Computed edits to a nanobody against a DUF116 domain-containing protein

The target was a DUF116 domain-containing protein from an unclassified member of the Elusimicrobiota, with the sequence MFPCLKKEKYSEKEYNAAVEKMNRAMESRFAAVPFNERLIFVPQCLRNIGKCKATECGSYYICMECGACKVGPLAAKARALGYKGFYILKGGRTVEKLLKELKPKAILGIACYFEGFQGFKEGQKHGVIVQFSPLTKDGCVHTDLDLEETIKVIEKY

The binder was a nanobody, numbered sequentially along its chain, and the starting design was QVQLVESGGGLVQAGGSLTLSCVASGRPLSLFAMGWFRQAPGKEREFVAAISANGGSTNYADSVKGRFTISRDDAKNTVYLQMNSLKPEETAVYYCAASEHYTSGTRAELYHYWGQGTQVTVSS

Here is the predicted structure of the unmutated complex.
Amino acid sequence: MFPCLKKEKYSEKEYNAAVEKMNRAMESRFAAVPFNERLIFVPQCLRNIGKCKATECGSYYICMECGACKVGPLAAKARALGYKGFYILKGGRTVEKLLKELKPKAILGIACYFEGFQGFKEGQKHGVIVQFSPLTKDGCVHTDLDLEETIKVIEKY
Amino acid sequence: QVQLVESGGGLVQAGGSLTLSCVASGRPLSLFAMGWFRQAPGKEREFVAAISANGGSTNYADSVKGRFTISRDDAKNTVYLQMNSLKPEETAVYYCAASEHYTSGTRAELYHYWGQGTQVTVSS
Repeated sequence: MFPCLKKEKYSEKEYNAAVEKMNRAMESRFAAVPFNERLIFVPQCLRNIGKCKATECGSYYICMECGACKVGPLAAKARALGYKGFYILKGGRTVEKLLKELKPKAILGIACYFEGFQGFKEGQKHGVIVQFSPLTKDGCVHTDLDLEETIKVIEKY
Repeated sequence: QVQLVESGGGLVQAGGSLTLSCVASGRPLSLFAMGWFRQAPGKEREFVAAISANGGSTNYADSVKGRFTISRDDAKNTVYLQMNSLKPEETAVYYCAASEHYTSGTRAELYHYWGQGTQVTVSS
């Protein structure tokens, strides 16, 4: 097990409030970006490690939609809508590599609030519109999310 | 571990038509964007056409728009390139490629799996 990210100069409540404010500020801009210019990032902690058939691609995995966890339905929705891509991240440094390589106009990060805050900072550096959808459990072993609420964010247009 | 095998190349007269096929094995193509590239002798490999994983968007090099059509049949794990009104300068080895991204457009470095190629020769 490894921590998602080191905490910095803010408390957890301050990170949450900052992310929620930025999320609201960017929501309509995100919705205006065509699906094929958006990426989705999910953490590897959502995987059902014992059954996952995802293909490893260096610093990220590609979901094979096997159905063993909630990542599959999310990936299928993104693919059907025509997203540019959907990536299971091993760590936060992969975001910068993918932004430079794929040059999307927007990203949706499914993450804990601390990583969401870092995602807004990274998006600002690259001129990329960011939206955040929270995990419902902290920790890197049994994290979870609200599937219906996450799909609503994926579907925004 | 996706293996791609092109077929359908050959000799055709200028103005003629060919259909290229690319059959995939190992993994289902429905999860990948697919593309066709070509390389003429002494030239760099160039983009021809691409189709997104869901089939909902296509992209073509300007030189082939209106004459070439990319399509996919995911049940047969096959991608096609219909080539009409062929010109002698389109003589090249044609390569099928697959990308782990859902859309990849024109840049060859975004395609992760490649076939061995099929020769197309367009005579005057």

Structures and outcomes alike were computed, not measured: each variant was judged on its predicted complex with the target and on how favorable that modelled interface appeared.

Were His101Ile to go ahead, the parent, here the starting design, was predicted to remain the better binder of the target by a wide margin. His101 sat in the binder's third loop, where it hydrogen-bonded to the target's Tyr87 and packed against Tyr87 and Leu102. With isoleucine the model no longer settled on a reliable placement. A plausible reason is that isoleucine, being nonpolar, could not replace the hydrogen bond. The parent was kept.

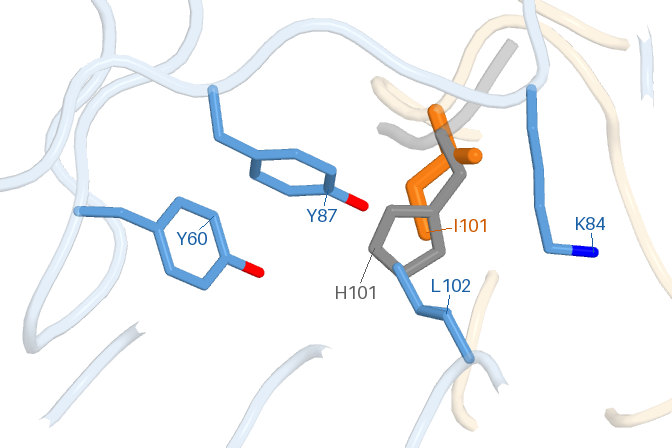
Close-up of His101Ile with target residues Tyr60, Lys84, Tyr87 and Leu102; the old side chain is gray, the new one orange and the target blue. Throughout, dashed lines are the polar contacts of just the one model drawn; only those that persist from model to model count as bonds in the text.

All told, the Tyr102Ser variant was predicted to bind the target far more weakly, and the starting design stayed the parent. Tyr102, the next residue in the third loop, lay against the target's Ala78, Arg79, Tyr83, Gly85 and Phe86, while its backbone paired with that of Lys84. The serine version gave no trustworthy interface. Serine is small and has no aromatic ring, so it probably could not fill the space that the tyrosine had covered.

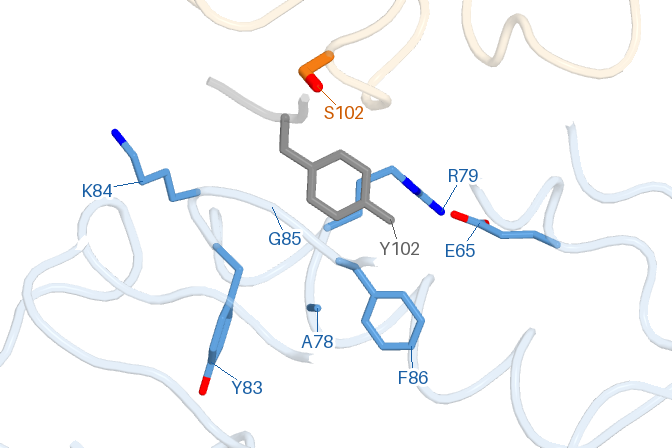
Close-up of Tyr102Ser with target residues Glu65, Ala78, Arg79, Tyr83, Lys84, Gly85 and Phe86.

It was Leu31Tyr that was evaluated next, and the resulting binder was predicted to be about as tight a binder of the target as the parent, which was therefore retained. Leu31, in the first loop, packed on the target's Met64, Glu65 and Arg79. Tyrosine kept the contacts with Glu65 and Arg79 but lost the one with Met64. The larger aromatic side chain was apparently accommodated here, without any predicted benefit.

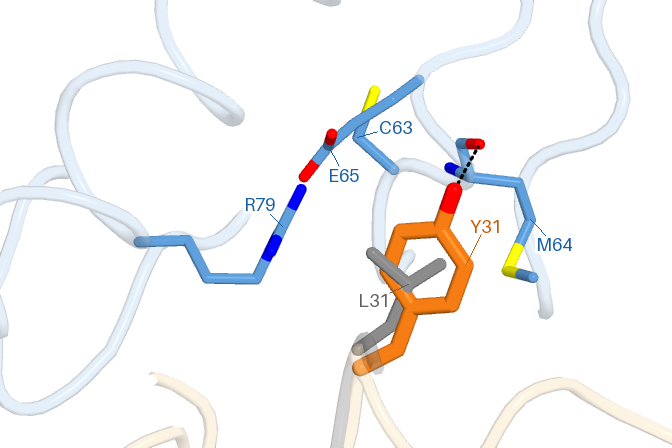
Close-up of Leu31Tyr with target residues Cys63, Met64, Glu65 and Arg79.

Following Leu31Val and Asn54Phe, made together, the binder was predicted to bind the target much more weakly, and neither edit was carried forward. In the parent, Leu31 packed on the target's Met64, Glu65 and Arg79, while Asn54, in the second loop, packed on Ala80 and used its side chain to hydrogen-bond to the backbone of Arg79 and Ala80. The modelled pose was not dependable once both had changed. Phenylalanine cannot make Asn54's side-chain hydrogen bonds, which may have contributed, but the pair left the two effects unseparated.

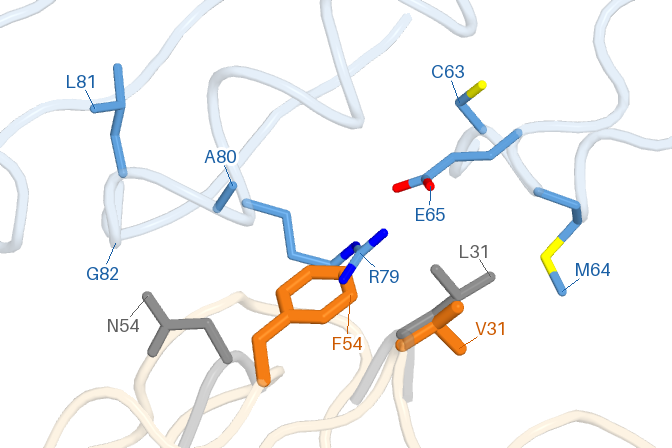
Close-up of Leu31Val and Asn54Phe, the variant laid onto the earlier design's pose, with target residues Cys63, Met64, Glu65, Arg79, Ala80, Leu81 and Gly82.

Were Ser30Asp to go ahead, the parent was predicted to be much the better binder of the target, and so it was left unchanged. Ser30, in the first loop, only just reached the target's Arg79. Aspartate might have been expected to attract that positively charged residue, yet the prediction lost its confidence in the complex. The contacts did not explain why.

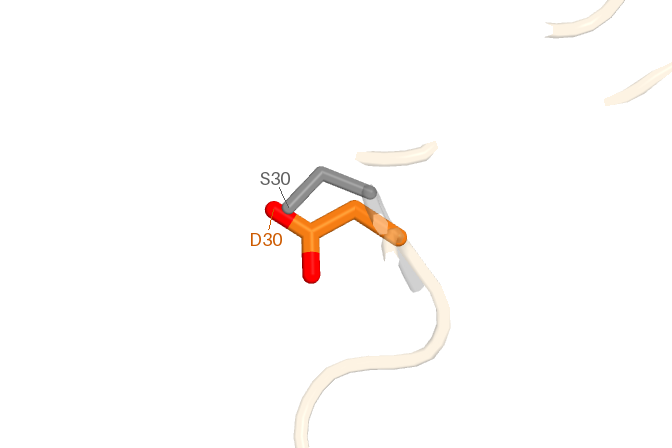
Close-up of Ser30Asp; no target residue is close enough to be drawn.

All told, the variant carrying Ala53Asp and Asn54Glu was predicted to bind the target far more weakly, and the parent stood. Ala53 packed on the target's Arg79, and Asn54 made the side-chain hydrogen bonds to the backbone of Arg79 and Ala80 already described. No firm interface was modelled for the double variant. Both new side chains were larger and negatively charged, and may have fitted poorly where a small residue and a neutral amide had been, though the share of each edit remained unknown.

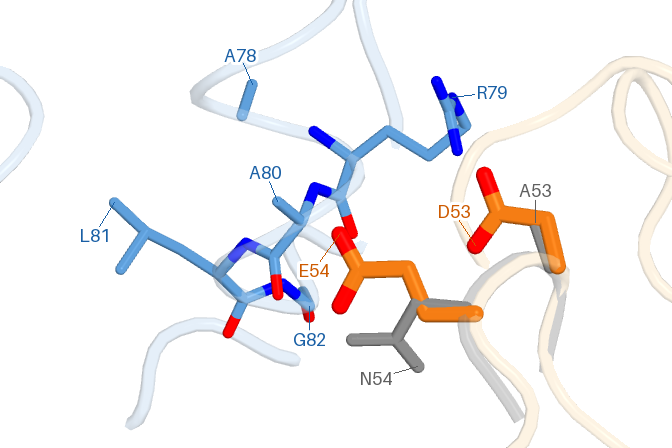
Close-up of Ala53Asp and Asn54Glu, the variant laid onto the earlier design's pose, with target residues Ala78, Arg79, Ala80, Leu81 and Gly82.

It was the pair Tyr102Phe and Thr103Arg that was evaluated, and the resulting binder was predicted to be about as tight a binder of the target as the parent, which was not replaced. Phe102 kept all of Tyr102's packing and added Lys84, and its backbone pairing with Lys84 persisted. Thr103 had made only a backbone pairing with Lys84; Arg103 retained it and also packed on the target's Asn36. The preserved aromatic ring at 102 probably helped to hold the interface together.

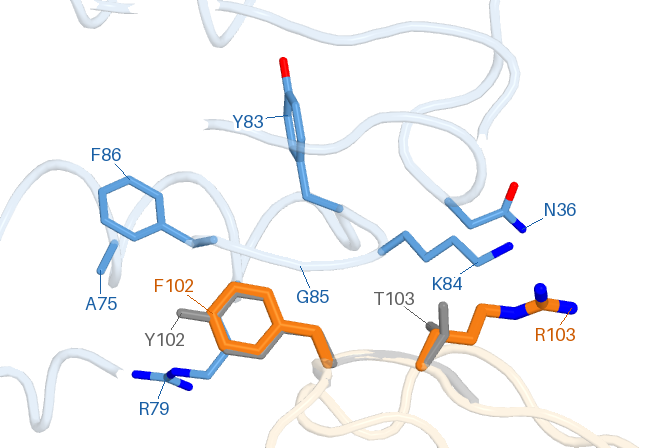
Close-up of Tyr102Phe and Thr103Arg with target residues Asn36, Ala75, Arg79, Tyr83, Lys84, Gly85 and Phe86.

Following Tyr102Asn, the binder was predicted to bind the target much more weakly, so Tyr102 remained in the parent. The tyrosine's broad packing, from the target's Ala78 to Phe86, was replaced by a placement too uncertain to interpret. Asparagine, like serine, lacks an aromatic ring, which would account for both results.

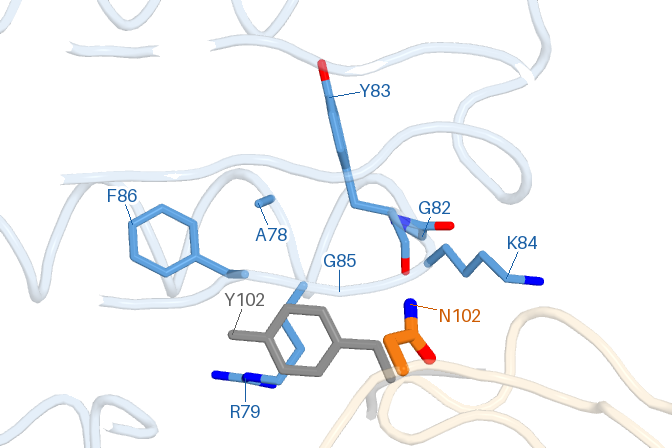
Close-up of Tyr102Asn, the variant laid onto the earlier design's pose, with target residues Ala78, Arg79, Gly82, Tyr83, Lys84, Gly85 and Phe86.

Were His101Gly and Thr103Val to go ahead together, the parent was predicted to be the better binder of the target by a large margin, and it was kept. His101 supplied the hydrogen bond to the target's Tyr87 and the packing on Tyr87 and Leu102, whereas Thr103 contributed its backbone pairing with Lys84. The model could not place the variant reliably. Glycine has no side chain with which to replace the histidine's contacts, a likely handicap, but the valine's part could not be told from this pair.

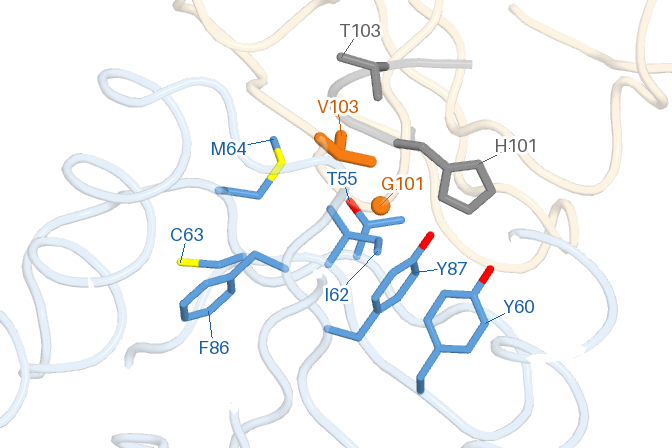
Close-up of His101Gly and Thr103Val with target residues Thr55, Tyr60, Ile62, Cys63, Met64, Phe86 and Tyr87.

All told, the variant with His101Arg and Tyr102Phe was predicted to bind the target plainly more weakly, and the parent was unchanged. Phe102 reproduced the packing and backbone pairing of Tyr102. Arg101 still packed on the target's Leu102 but lost the contacts with Tyr87 and came close to Lys84. Elsewhere, Thr103 gained packing on Asn36 and the binder's Leu110 lost its packing on Glu101. Repulsion between the positive charges of Arg101 and Lys84 may have contributed.

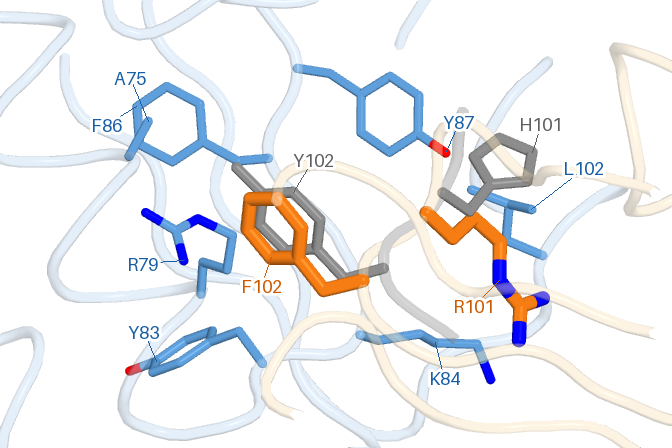
Close-up of His101Arg and Tyr102Phe with target residues Ala75, Arg79, Tyr83, Lys84, Phe86, Tyr87 and Leu102.

It was Arg27Asp with Glu100Asp that was evaluated, and the resulting binder was predicted to be a far looser binder of the target than the parent, which was retained. Arg27, in the first loop, hydrogen-bonded to the target's Thr55 and packed on Thr55 and Met64; Glu100, in the third, packed on Ile62. No convincing interface was recovered. Aspartate is shorter than either original residue and may have reached the target less well, but which edit mattered more was unresolved.

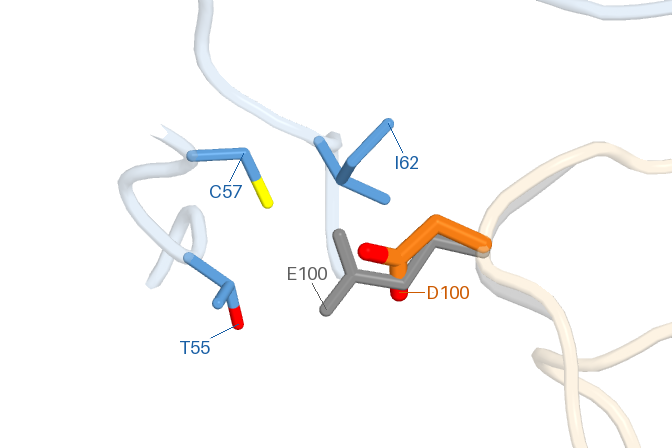
Close-up of Glu100Asp, the variant laid onto the earlier design's pose, with target residues Thr55, Cys57 and Ile62.

Following Glu109Ser, the binder was predicted to bind the target more strongly, and serine was carried forward into a new parent. Position 109, in the third loop, made only marginal contact with the target's Glu101 both before and after. Removing a negative charge near another one may have eased a mild repulsion.

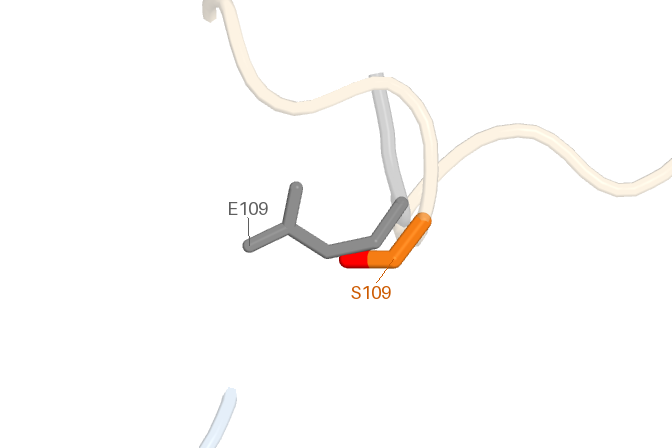
Close-up of Glu109Ser; no target residue is close enough to be drawn.

Were Thr103Val and Ser104Pro to go ahead together, the parent was predicted to be outperformed as a binder of the target, and both edits were duly adopted. Val103 kept the backbone pairing with the target's Lys84, added another hydrogen bond from its own backbone to that residue, and packed on Asn36 and Lys84. Position 104 had no lasting contact with the target before or after, while the binder's Leu110 gained packing on Leu102. Proline may have stiffened the loop, but the gain could not be assigned to either edit.

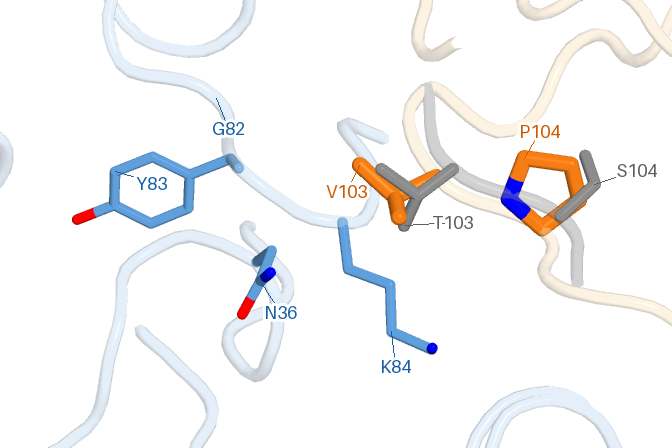
Close-up of Thr103Val and Ser104Pro with target residues Asn36, Gly82, Tyr83 and Lys84.

All told, the His101Ile variant, now built on the improved parent, was predicted to bind the target far more weakly, and His101 was kept. The histidine still hydrogen-bonded to the target's Tyr87 and packed on Tyr87 and Leu102, and isoleucine again left the complex without a credible pose. The same loss of polar character would fit both backgrounds.

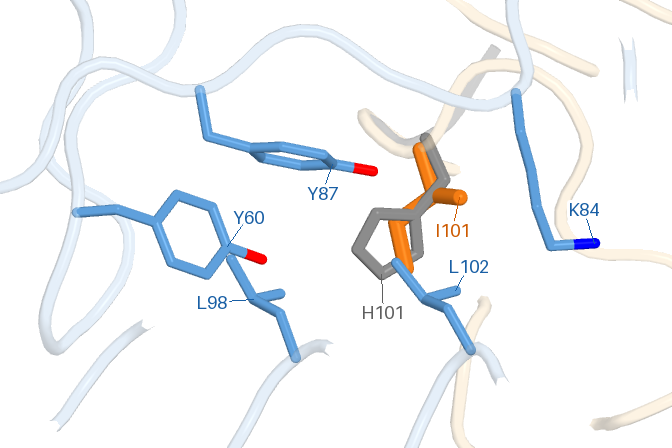
Close-up of His101Ile, the variant laid onto the earlier design's pose, with target residues Tyr60, Lys84, Tyr87, Leu98 and Leu102.

It was Glu100Leu with Val103Thr that was evaluated, and the resulting binder was predicted to be a tighter binder of the target than the parent; both edits passed into the new parent. Leu100 still packed on the target's Ile62, where a nonpolar side chain probably suited a nonpolar neighbor better than a charged one. Thr103 kept its packing on Asn36 and backbone pairing with Lys84, but lost the packing and extra hydrogen bond to Lys84. Elsewhere, contacts were exchanged: the binder's Gln1 replaced Arg27 in hydrogen-bonding to Thr55, the backbone of Ser30 gained a hydrogen bond to Arg79, Asn54 gained packing on Ala80 but lost its bond to the backbone of Arg79, and Leu31 no longer packed on Arg79.

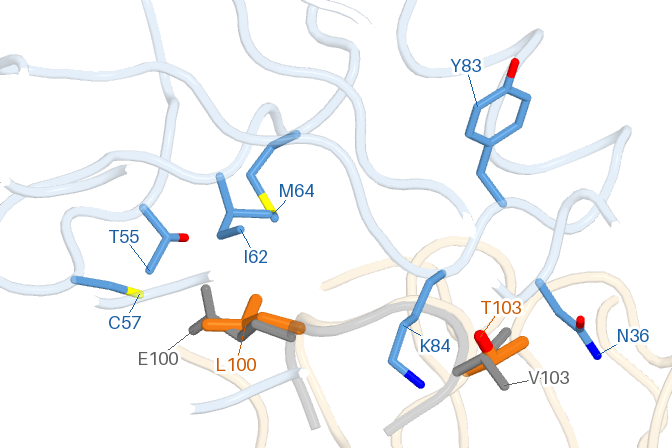
Close-up of Glu100Leu and Val103Thr with target residues Asn36, Thr55, Cys57, Ile62, Met64, Tyr83 and Lys84.

Following Leu31His and His101Phe, the binder was predicted to bind the target much more weakly, and neither edit was kept. Leu31 had packed on the target's Met64 and Glu65, and His101 had held its usual contacts with Tyr87 and Leu102. The combined variant yielded no reliable arrangement. Phenylalanine is aromatic but cannot hydrogen-bond through its side chain as histidine does, a possible factor that the accompanying edit left unproven.

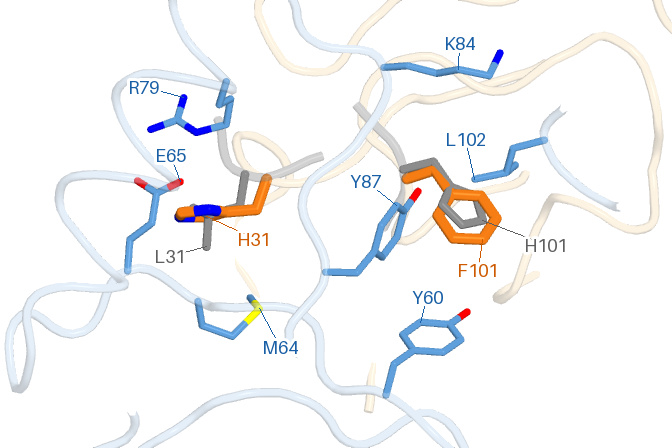
Close-up of Leu31His and His101Phe with target residues Tyr60, Met64, Glu65, Arg79, Lys84, Tyr87 and Leu102.

Were Thr103Ser to go ahead, the parent was predicted to be matched as a binder of the target, and threonine was left in place. Ser103 preserved the backbone pairing with the target's Lys84 but lost the packing on Asn36. That small contact was apparently dispensable.

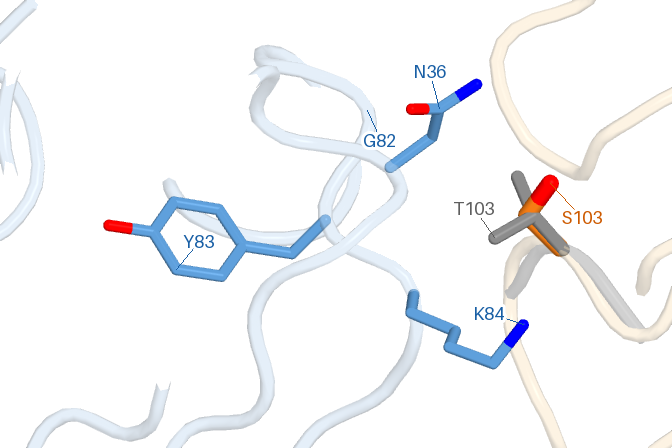
Close-up of Thr103Ser with target residues Asn36, Gly82, Tyr83 and Lys84.

The best design overall, predicted to bind far more strongly than the starting one, differed from it by Glu100Leu, Ser104Pro and Glu109Ser, with threonine restored at 103: QVQLVESGGGLVQAGGSLTLSCVASGRPLSLFAMGWFRQAPGKEREFVAAISANGGSTNYADSVKGRFTISRDDAKNTVYLQMNSLKPEETAVYYCAASLHYTPGTRASLYHYWGQGTQVTVSS

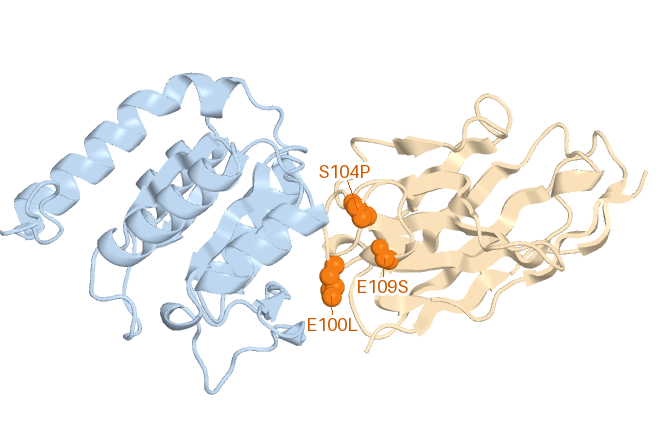
The whole final complex, with the target in pale blue, the binder in pale orange and the side chains that differ from the start as orange spheres.

Taken together, the predictions favored a binder whose third loop carried most of the interface. Position 102 needed an aromatic side chain against the target's Ala78, Arg79, Tyr83, Gly85 and Phe86: tyrosine served, phenylalanine kept the same packing, and the small or polar serine and asparagine were to be avoided. Position 101 favored histidine, which both hydrogen-bonded to Tyr87 and packed on Leu102. Isoleucine failed there in two backgrounds, and glycine, arginine and phenylalanine fared no better, though always alongside other edits. Position 103 was more tolerant, provided that its backbone pairing with Lys84 survived. Leucine at 100, facing Ile62, and proline at 104 were favored with less certainty, because each arrived with a change at 103. Serine at 109 was favored on its own, which argued against a negative charge near Glu101. In the first loop, position 31 accepted leucine or tyrosine, while aspartate at 30 was to be avoided for reasons the contacts did not show. In the second loop, the safest course was to keep the small Ala53 against Arg79 and the hydrogen-bonding Asn54 beside Ala80, although their replacements were never tried singly.